The surface that this antibody Fv covers is a strongly basic patch with a few small greasy spots between its charges. It is built from loops, strand edges and the end of a helix on an Rrf2 family transcriptional regulator from Candidatus Falkowbacteria. The sequence shown may be only one domain of that protein.

Target: MFQISAKTDYGLLIMLELARHTDQVVPLSPLAKRLKVSSPYLSQIANHLQKAGLIISREGSGGGYTLARPASKIEVMSVLEALSGEMKVRCTHSGGACPHFRDCGLKSAWPILIDDIKLSLSKRTLSSLLKQTI

Every structure described here, and every judgement of better or worse, comes from computation and not from an experiment, so whether any of these antibodies really binds is unknown.

Starting design: VH: EVQLVESGGGLVQPGGSLRLSCEASEIISNNYSMNWVRQAPGKGLEWVSIIDPKNYIDYADSVKGRFTISRDNSKNTMYLQMNSLRAEDTAVYYCARDLLPYTPGFWGQGTLVTVSS VL: QSVLTQPPSVSAAPGQKVTISCSGSSSNIGRRFVSWYQQLPGTAPKLLIYDNNKRPSGIPDRFSGSKSGTSATLGITGLQTGDEADYYCGTYDADLEYFVFGGGTKLTVL

Predicted structure:
């Protein structure tokens, strides 16, 4: 069973918080307090999102972040890849390093299944995900 | 102090093409979106297109499918390829660098495009 | 025909105060940062206000911005003859999915 990492979960929460407040600069300290996590931890996650071009640091009084693009123009898949890297399985990722690679009946199937998952996730924008939350 | 200089404007017949250039005095690629904005004679401002640092591109509906924005970061230059030009495309075309996303903060002086028979 | 509506013109005497309105909707001003632009006769536009109420460096504090609900307002106090210009509001519109300007307001200083 796939699990969503804490880093990915909190990164999505940062993105959704920014998406809810499109007319203001959003500081992370109140969010860190609300989520009961350290501010340095959220700042580390924000750095990954910023390096991926998904959020922008805003300087000056109040400091914080805004989205780099409107939420309708941000794919959820882009957020996931910024935080967890490209989705891969060990056999195809390792280039045949798996002991079963030569004999594995799934080596041709895994790329197809991964591509189907990626395609499904790429249809979701940050704004469509925001509409699903309460 | 950012300076932006547009060029490539001129007279063209309906159905013709022009390519506009916008040269920046500083590196434009790292953290700044670039815009084209036009102003028909005696009229207000009309936003045309944007290209962001990650090459996300958007167009106003009035030009979608006819205009193509691009950039060459090695030359600090942005372009607007305008095809299938119409009389209503007659305007001064400004390039503008965003201060913040979707906030054109630094403007060139414009280049005139006239589409006339 | 902009989704952002401004009065076509306003006027006031030197030294007085004027306000310029920009009316929009929940798809734009109601949920997005508003910016204001000044265009002096024969010149390119200049950013005057960003983030609803912030001034870029070099803009005097007699220029102010605010918004309430789906409307934004540019305020100019201590009017000078050099303030005679066209003024535009601008913001992102979520229904159009791109940036729009208001129709513009011509300020005359009498």
């Amino acid at each position: 069973m796939f699990q969503i990492s804490a880093k990915t979960d909190y990164g999505l929460l940062i993105m959704l918080e920014l998406a809810r407040h499109t007319d203001q600069v959003v500081p992370l300290s109140p969010l860190a307090k609300r989520l009961k996590v350290s501010s340095p931890y959220l700042s580390q996650i924000a750095n990954h999102l910023q390096k991926a071009g998904l959020i922008i640091s805003r300087e000056g009084s109040g400091g914080g972040y805004t989205l780099a693009r409107p939420a309708s123009k941000i794919e959820v898949m882009s957020v996931l890849e910024a935080l967890s890297g490209e989705m891969k399985v060990r056999c195809t990722h390792s280039g045949g390093a798996c002991p079963h690679f030569r004999d594995c009946g799934l080596k041709s199937a895994w790329p197809i299944l991964i591509d189907d998952i990626k395609l499904s996730l790429s249809k979701r924008t940050l704004s469509s995900l925001l509409k699903q939350t309460i | 102090e950012v300076q932006l200089v547009e060029s490539g404007g001129g007279l063209v017949q309906p159905g013709g093409s022009l390519r506009l250039s916008c040269e920046a005095s500083e590196i434009i690629s790292n953290n700044y979106s670039m815009n084209w904005v036009r102003q028909a004679p005696g009229k207000g401002l009309e936003w045309v297109s944007i290209i962001d640092p990650k090459n996300y591109i958007d167009y106003a509906d009035s030009v979608k499918g006819r205009f193509t924005i691009s950039r060459d970061n090695s030359k600090n230059t942005m372009y607007l390829q305008m095809n299938s030009l119409r009389a209503e495309d007659t305007a001064v075309y400004y390039c503008a660098r965003d201060l913040l996303p979707y906030t054109p903060g630094f403007w060139g002086q414009g280049t005139l495009v006239t589409v006339s028979s | 025909q902009s989704v952002l509506t401004q009065p076509p013109s306003v006027s006031a005497a030197p030294g007085q105060k004027v306000t310029i309105s920009c009316s929009g909707s929940s798809s734009n001003i109601g949920r997005r940062f508003v910016s204001w632009y000044q265009q002096l006769p024969g010149t390119a536009p200049k950013l005057l206000i960003y983030d609803n109420n912030k001034r870029p460096s070099g803009i005097p504090d007699r220029f102010s911005g605010s918004k309430s609900g789906t409307s934004a307002t540019l305020g100019i106090t201590g009017l000078q003859t050099g303030d005679e210009a066209d003024y535009y509001c601008g913001t992102y519109d979520a229904d159009l999915e791109y940036f729009v300007f208001g129709g513009g307001t011509k300020l005359t200083v009498l």

Residues are counted sequentially along each chain, not by an antibody numbering scheme. In the starting model, acidic side chains answer the target's basic ones: heavy D52 pairs with the target's R69, heavy D58 and light E97 with its K73, and light D51 with its R58. Heavy Y56 lies against R69 and K73, heavy L100 against R58, and light Y92 against P70. At the other edge, light R31, R32 and F33 meet the target's T22, D23 and Q24. This design is the first baseline.

The first mutant combines heavy P53F in CDR-H2 with light R32Y in CDR-L1, and the result is a predicted gain. Heavy P53 has no steady target contact, whereas F53 rests against the target's G53 and A68. Light Y32 stays against T22, as R32 does. Light K54 now comes near the target's R58, a like-charge approach that should not help. The added phenylalanine contact may explain the gain, but the two edits are not separated. Both carry forward into the new baseline.

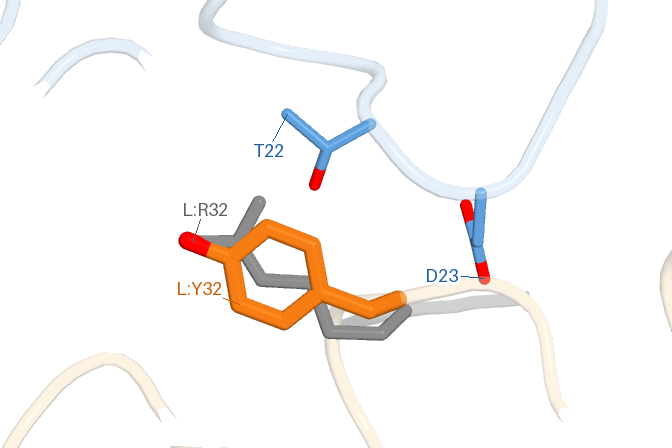
Light R32Y beside the target's T22 and D23, with the old side chain in gray, the new one in orange and the target's residues in blue. Only one of the repeated predictions is pictured each time, with dashes for its possible hydrogen bonds; the discussion ignores those that don't recur across predictions.

The next mutant has a single edit, light R31Y in CDR-L1, and its predicted effect is negative. The backbone of residue 31 keeps its hydrogen bond to the target's T22 but loses one to the backbone of D23. The tyrosine side chain adds a hydrogen bond to the backbone of A19 and contact with T22, and light F33 also reaches T22. With contacts both lost and won, the model does not clearly explain the loss. The baseline keeps R31.

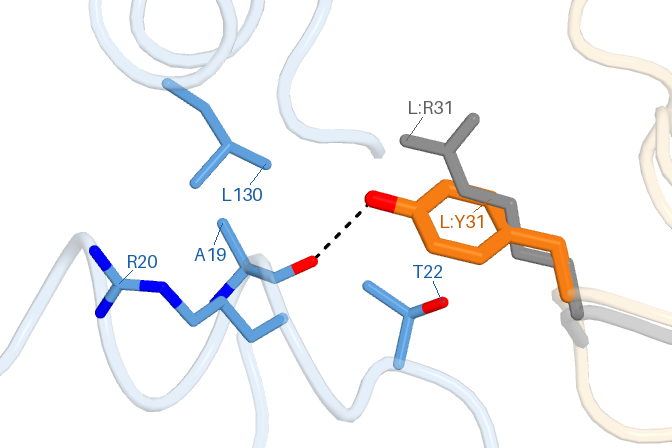
Light R31Y near the target's A19, R20, T22 and L130.

Heavy L100Y, in CDR-H3, is tested alone, and the modelled interface improves. Leucine and tyrosine both lie against the target's R58, so the partner is unchanged while the side chain becomes aromatic. A plausible reason is that an aromatic ring suits the positively charged arginine better than leucine does. The close approach of light K54 to R58 also disappears. Y100 joins the baseline.

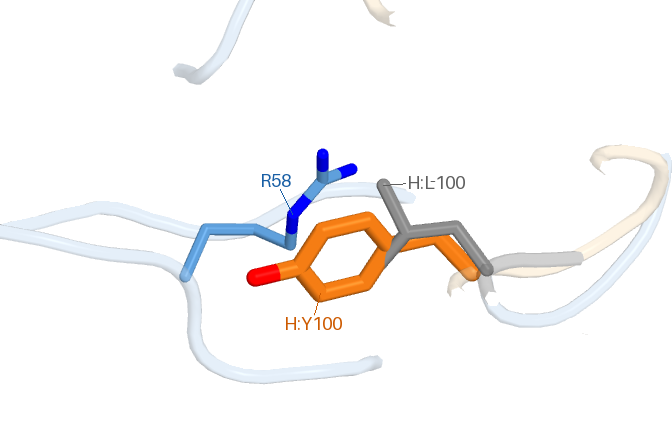
Heavy L100Y against the target's R58.

Three edits come together in the following mutant: heavy Y32H in CDR-H1, heavy P104F in CDR-H3 and light Y92W in CDR-L3. The computed outcome is a gain. Neither heavy position has a steady target contact before or after. Light Y92 touches the target's P70, and W92 touches both P70 and K73, so the broader ring may contribute. Elsewhere, heavy K54 shifts from the target's G53 to its A52, heavy F53 loses contact with I56, and heavy Y56 loses a hydrogen bond to K73. The credit cannot be divided, and all three edits enter the baseline.

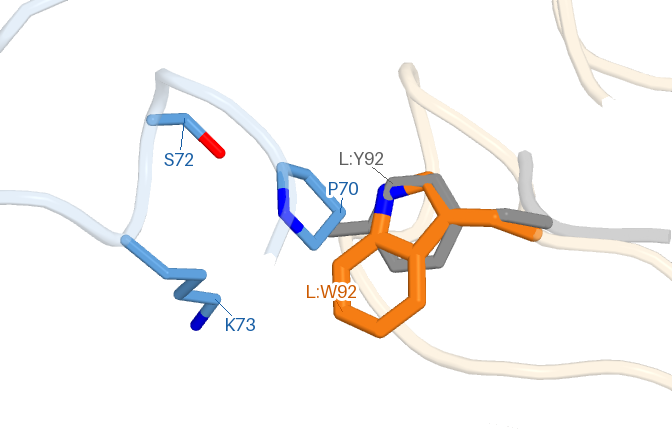
Light Y92W near the target's P70, S72 and K73.

Heavy F53R and D58N, both in CDR-H2, are joined by heavy Y100W in CDR-H3. This mutant shows a large predicted loss. R53 makes only slight contact with the target's Q50, G53 and I56, where F53 sits firmly against G53. N58 has only a faint contact with K73 in place of the salt bridge made by D58, as expected when a charged side chain becomes neutral. W100 still covers I56 and R58, as Y100 does in the baseline, so its contacts do not point to a fault. The three effects remain entangled, and the baseline stands.

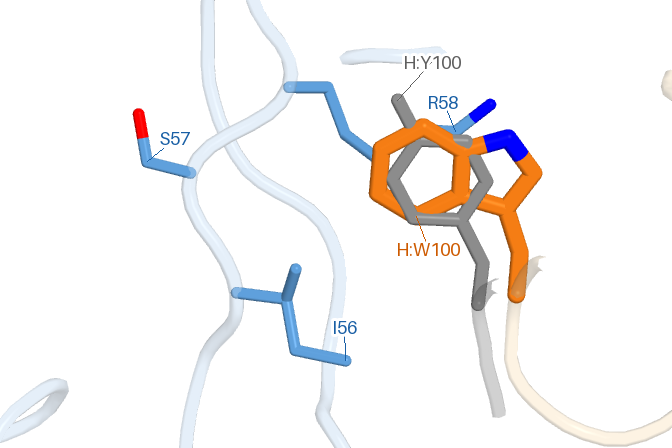
Heavy Y100W over the target's I56, S57 and R58.

With heavy K54R in CDR-H2 and light W92Y in CDR-L3, the modelled interface deteriorates. R54 lies against the target's A52 just as K54 does. Y92 keeps P70 but gives up K73, which may be the cost of a smaller ring. That fits the earlier gain seen with W92, although neither mutant isolates the position. The baseline retains K54 and W92.

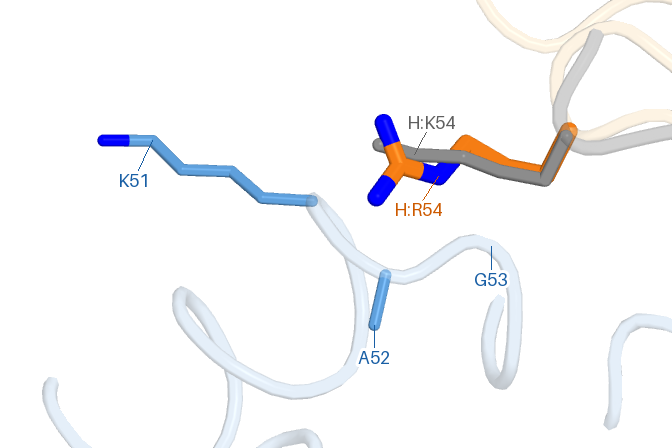
Heavy K54R beside the target's K51, A52 and G53.

Heavy Y56L in CDR-H2 and light F33N in CDR-L1 make up another mutant, and the predicted loss is large. The model no longer places the antibody on the target with confidence, so there are no new contacts to interpret. In the baseline, Y56 covers the target's R69 and K73, while F33 covers D23 and Q24. Each edit removes an aromatic ring from the interface, which may be why the pose fails, but the pair cannot say which ring matters more. The baseline is unchanged.

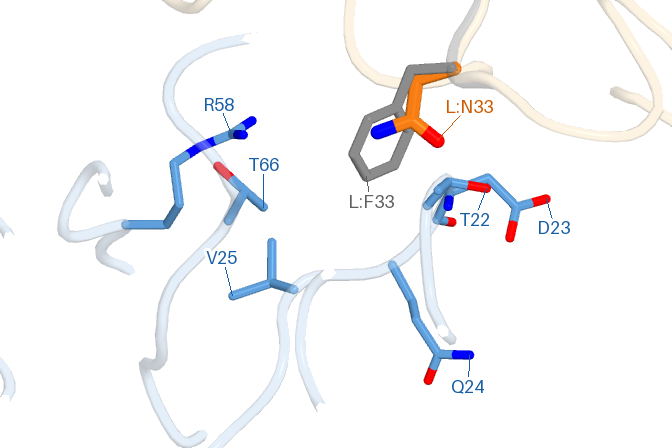
Light F33N, laid onto the earlier design's pose, near the target's T22, D23, Q24, V25, R58 and T66.

Heavy H32S, in CDR-H1, is paired with light Y32Q, in CDR-L1, and a predicted loss follows. Heavy position 32 lacks a steady target contact with either residue. Light Q32 only grazes T22 and D23, where Y32 sits properly against T22; glutamine's lack of a ring may weaken this edge. Heavy K54 gains a side-chain hydrogen bond to the backbone of the target's K51, while heavy Y100 loses I56. Neither edit is kept.

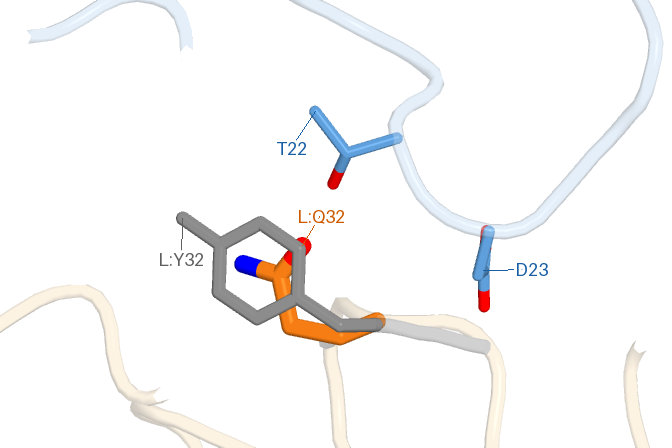
Light Y32Q beside the target's T22 and D23.

Three light-chain edits form the next mutant: F33L in CDR-L1, Y50E in the framework and E97Y in CDR-L3. The predicted effect is strongly negative, and the pose is again too uncertain to read. The baseline has F33 on D23 and Q24 and a salt bridge from E97 to K73, while Y50 has no steady target contact. Replacing E97 with a neutral residue removes a charge partner for K73, one possible cause among three edits. The baseline stays put.

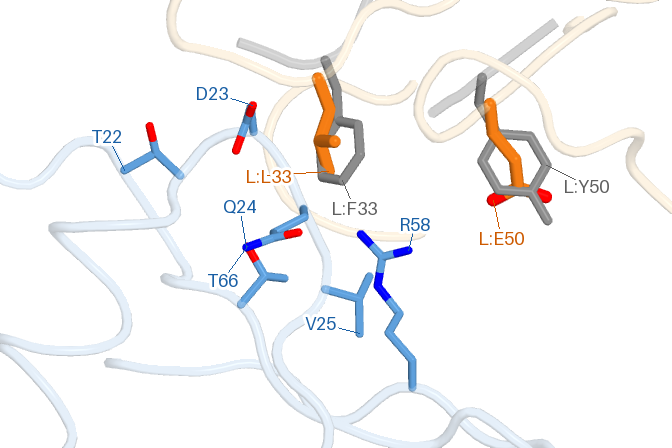
Light F33L and Y50E near the target's T22, D23, Q24, V25, R58 and T66.

Heavy Y56G in CDR-H2 is combined with light Y32K in CDR-L1 and light Y50V in the framework. The model again predicts a large loss and gives no reliable placement. Glycine has no side chain with which to cover R69 and K73, so the loss of Y56 is a reasonable suspect. Light Y32, which touches T22, changes too, and the mutant cannot separate them. None of these edits carries forward.

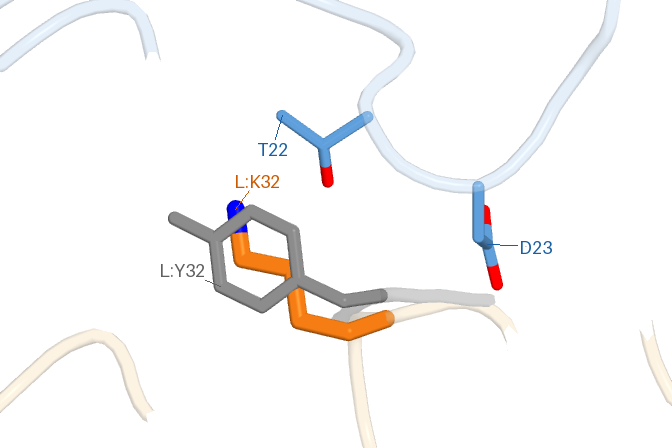
Light Y32K near the target's T22 and D23.

Heavy D52G and Y56D, in CDR-H2, appear with heavy Y100I, in CDR-H3. The modelled interface deteriorates badly, without a dependable pose. Three baseline contacts are at stake: the D52 salt bridge with R69, Y56 against R69 and K73, and Y100 against I56 and R58. Losing two aromatic side chains and one acidic partner together may be too much, though no single edit can be blamed. The baseline holds.

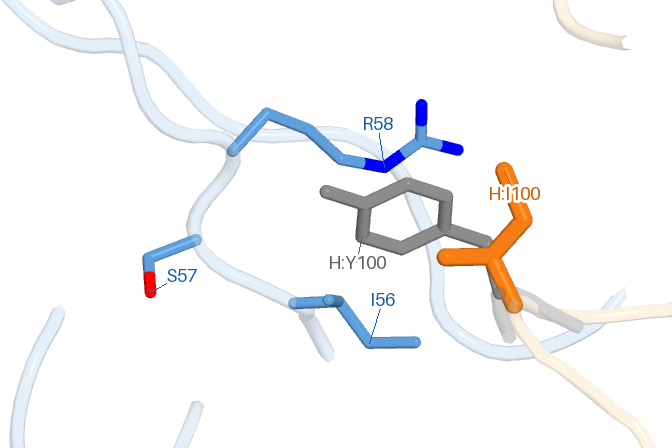
Heavy Y100I near the target's I56, S57 and R58.

Heavy Y56F and D58I, both in CDR-H2, give a predicted loss. F56 retains the contacts with R69 and K73. I58 still touches K73 but cannot form a salt bridge, and light W92 loses its own contact with K73. The missing negative charge at position 58 is the likelier reason, though the tyrosine hydroxyl lost at 56 cannot be excluded. Y56 and D58 remain in the baseline.

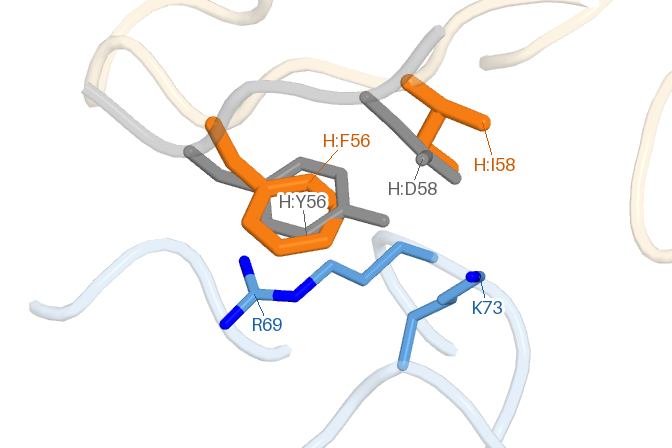
Heavy Y56F and D58I around the target's R69 and K73.

Light R31F, in CDR-L1, is a lone edit, and its predicted effect is negative. The backbone hydrogen bond to T22 survives, and the phenylalanine ring adds contact with T22. As with tyrosine at this position, more side-chain contact does not bring a better prediction, and the contacts do not say why. R31 stays.

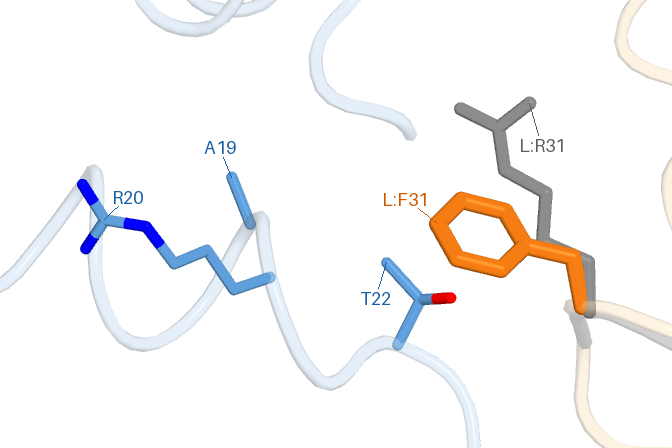
Light R31F beside the target's A19, R20 and T22.

Heavy K54D in CDR-H2 and heavy Y100Q in CDR-H3 together bring a large predicted loss, with no trustworthy pose. K54 normally touches the target's A52, and Y100 covers I56 and R58. Glutamine is polar and has no ring, so it may serve poorly at position 100; the part played by K54D is unresolved. The baseline is not altered.

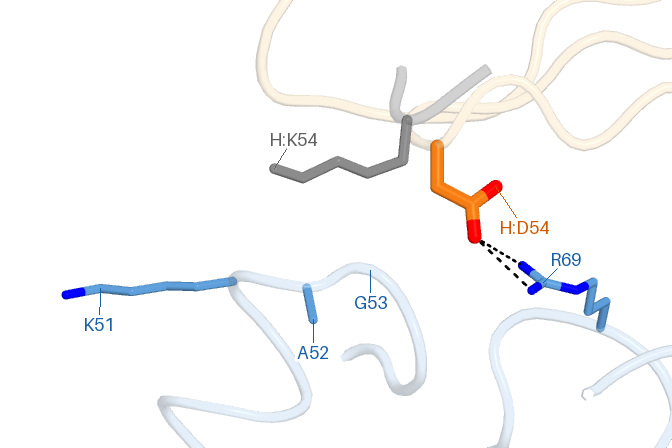
Heavy K54D near the target's K51, A52, G53 and R69.

Heavy Y100S in CDR-H3 is joined by light R31H in CDR-L1 and light D51E in CDR-L2, and the computed loss is large. S100 has only slight contact with R58 and none listed with I56. H31 keeps the backbone hydrogen bond to T22, and E51 keeps the salt bridge with R58. The small serine is therefore the most visible weakness, though the other edits may also contribute. The baseline remains as it was.

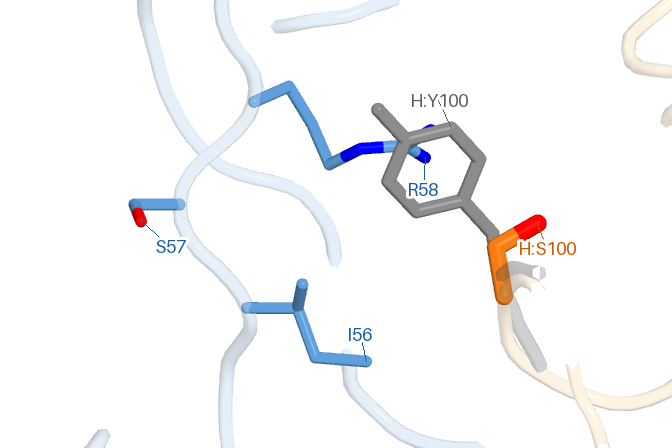
Heavy Y100S near the target's I56, S57 and R58.

The overall best is thus the baseline set by the mutant with heavy Y32H, heavy P104F and light Y92W, which also carries heavy P53F, heavy L100Y and light R32Y. It shows a large predicted gain over the starting design, and its modelled interface is confident.

Best design: VH: EVQLVESGGGLVQPGGSLRLSCEASEIISNNHSMNWVRQAPGKGLEWVSIIDFKNYIDYADSVKGRFTISRDNSKNTMYLQMNSLRAEDTAVYYCARDLYPYTFGFWGQGTLVTVSS VL: QSVLTQPPSVSAAPGQKVTISCSGSSSNIGRYFVSWYQQLPGTAPKLLIYDNNKRPSGIPDRFSGSKSGTSATLGITGLQTGDEADYYCGTWDADLEYFVFGGGTKLTVL

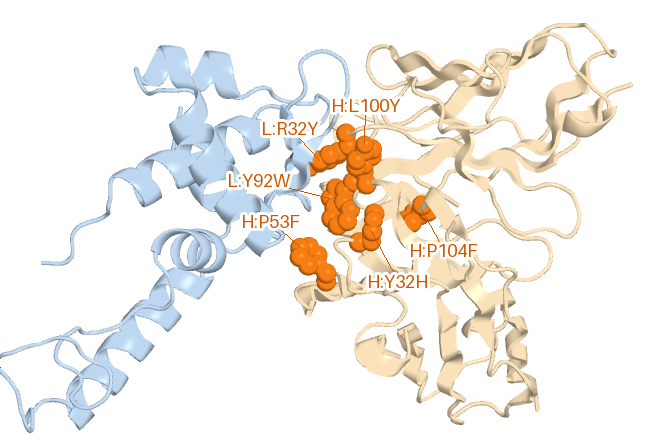
The whole complex, with the target in pale blue, the binder in pale orange and the side chains that differ from the start as orange spheres.

For this target, the predictions favor acidic side chains facing the basic patch: heavy D52 for R69, heavy D58 and light E97 for K73, and light D51 for R58. Neutral replacements at heavy 52, heavy 58 and light 97 occur only in losing combinations, so their separate costs are unknown. Aromatic side chains are favored between these charges. Heavy Y100 has the clearest support, since it improves on leucine when tested alone. Heavy Y56, light F33 and light W92 fit the same pattern, but only from combined edits, as do heavy F53 over the target's G53 and light Y32 against T22. Light R31 is best left alone: tyrosine and phenylalanine each lower the prediction by themselves, for reasons the contacts do not show. What to avoid, on this evidence, is trading the acids for neutral residues or the central rings for small, polar or merely aliphatic side chains. Heavy 32, heavy 104 and light 50 make no steady target contact, and their own effects remain open.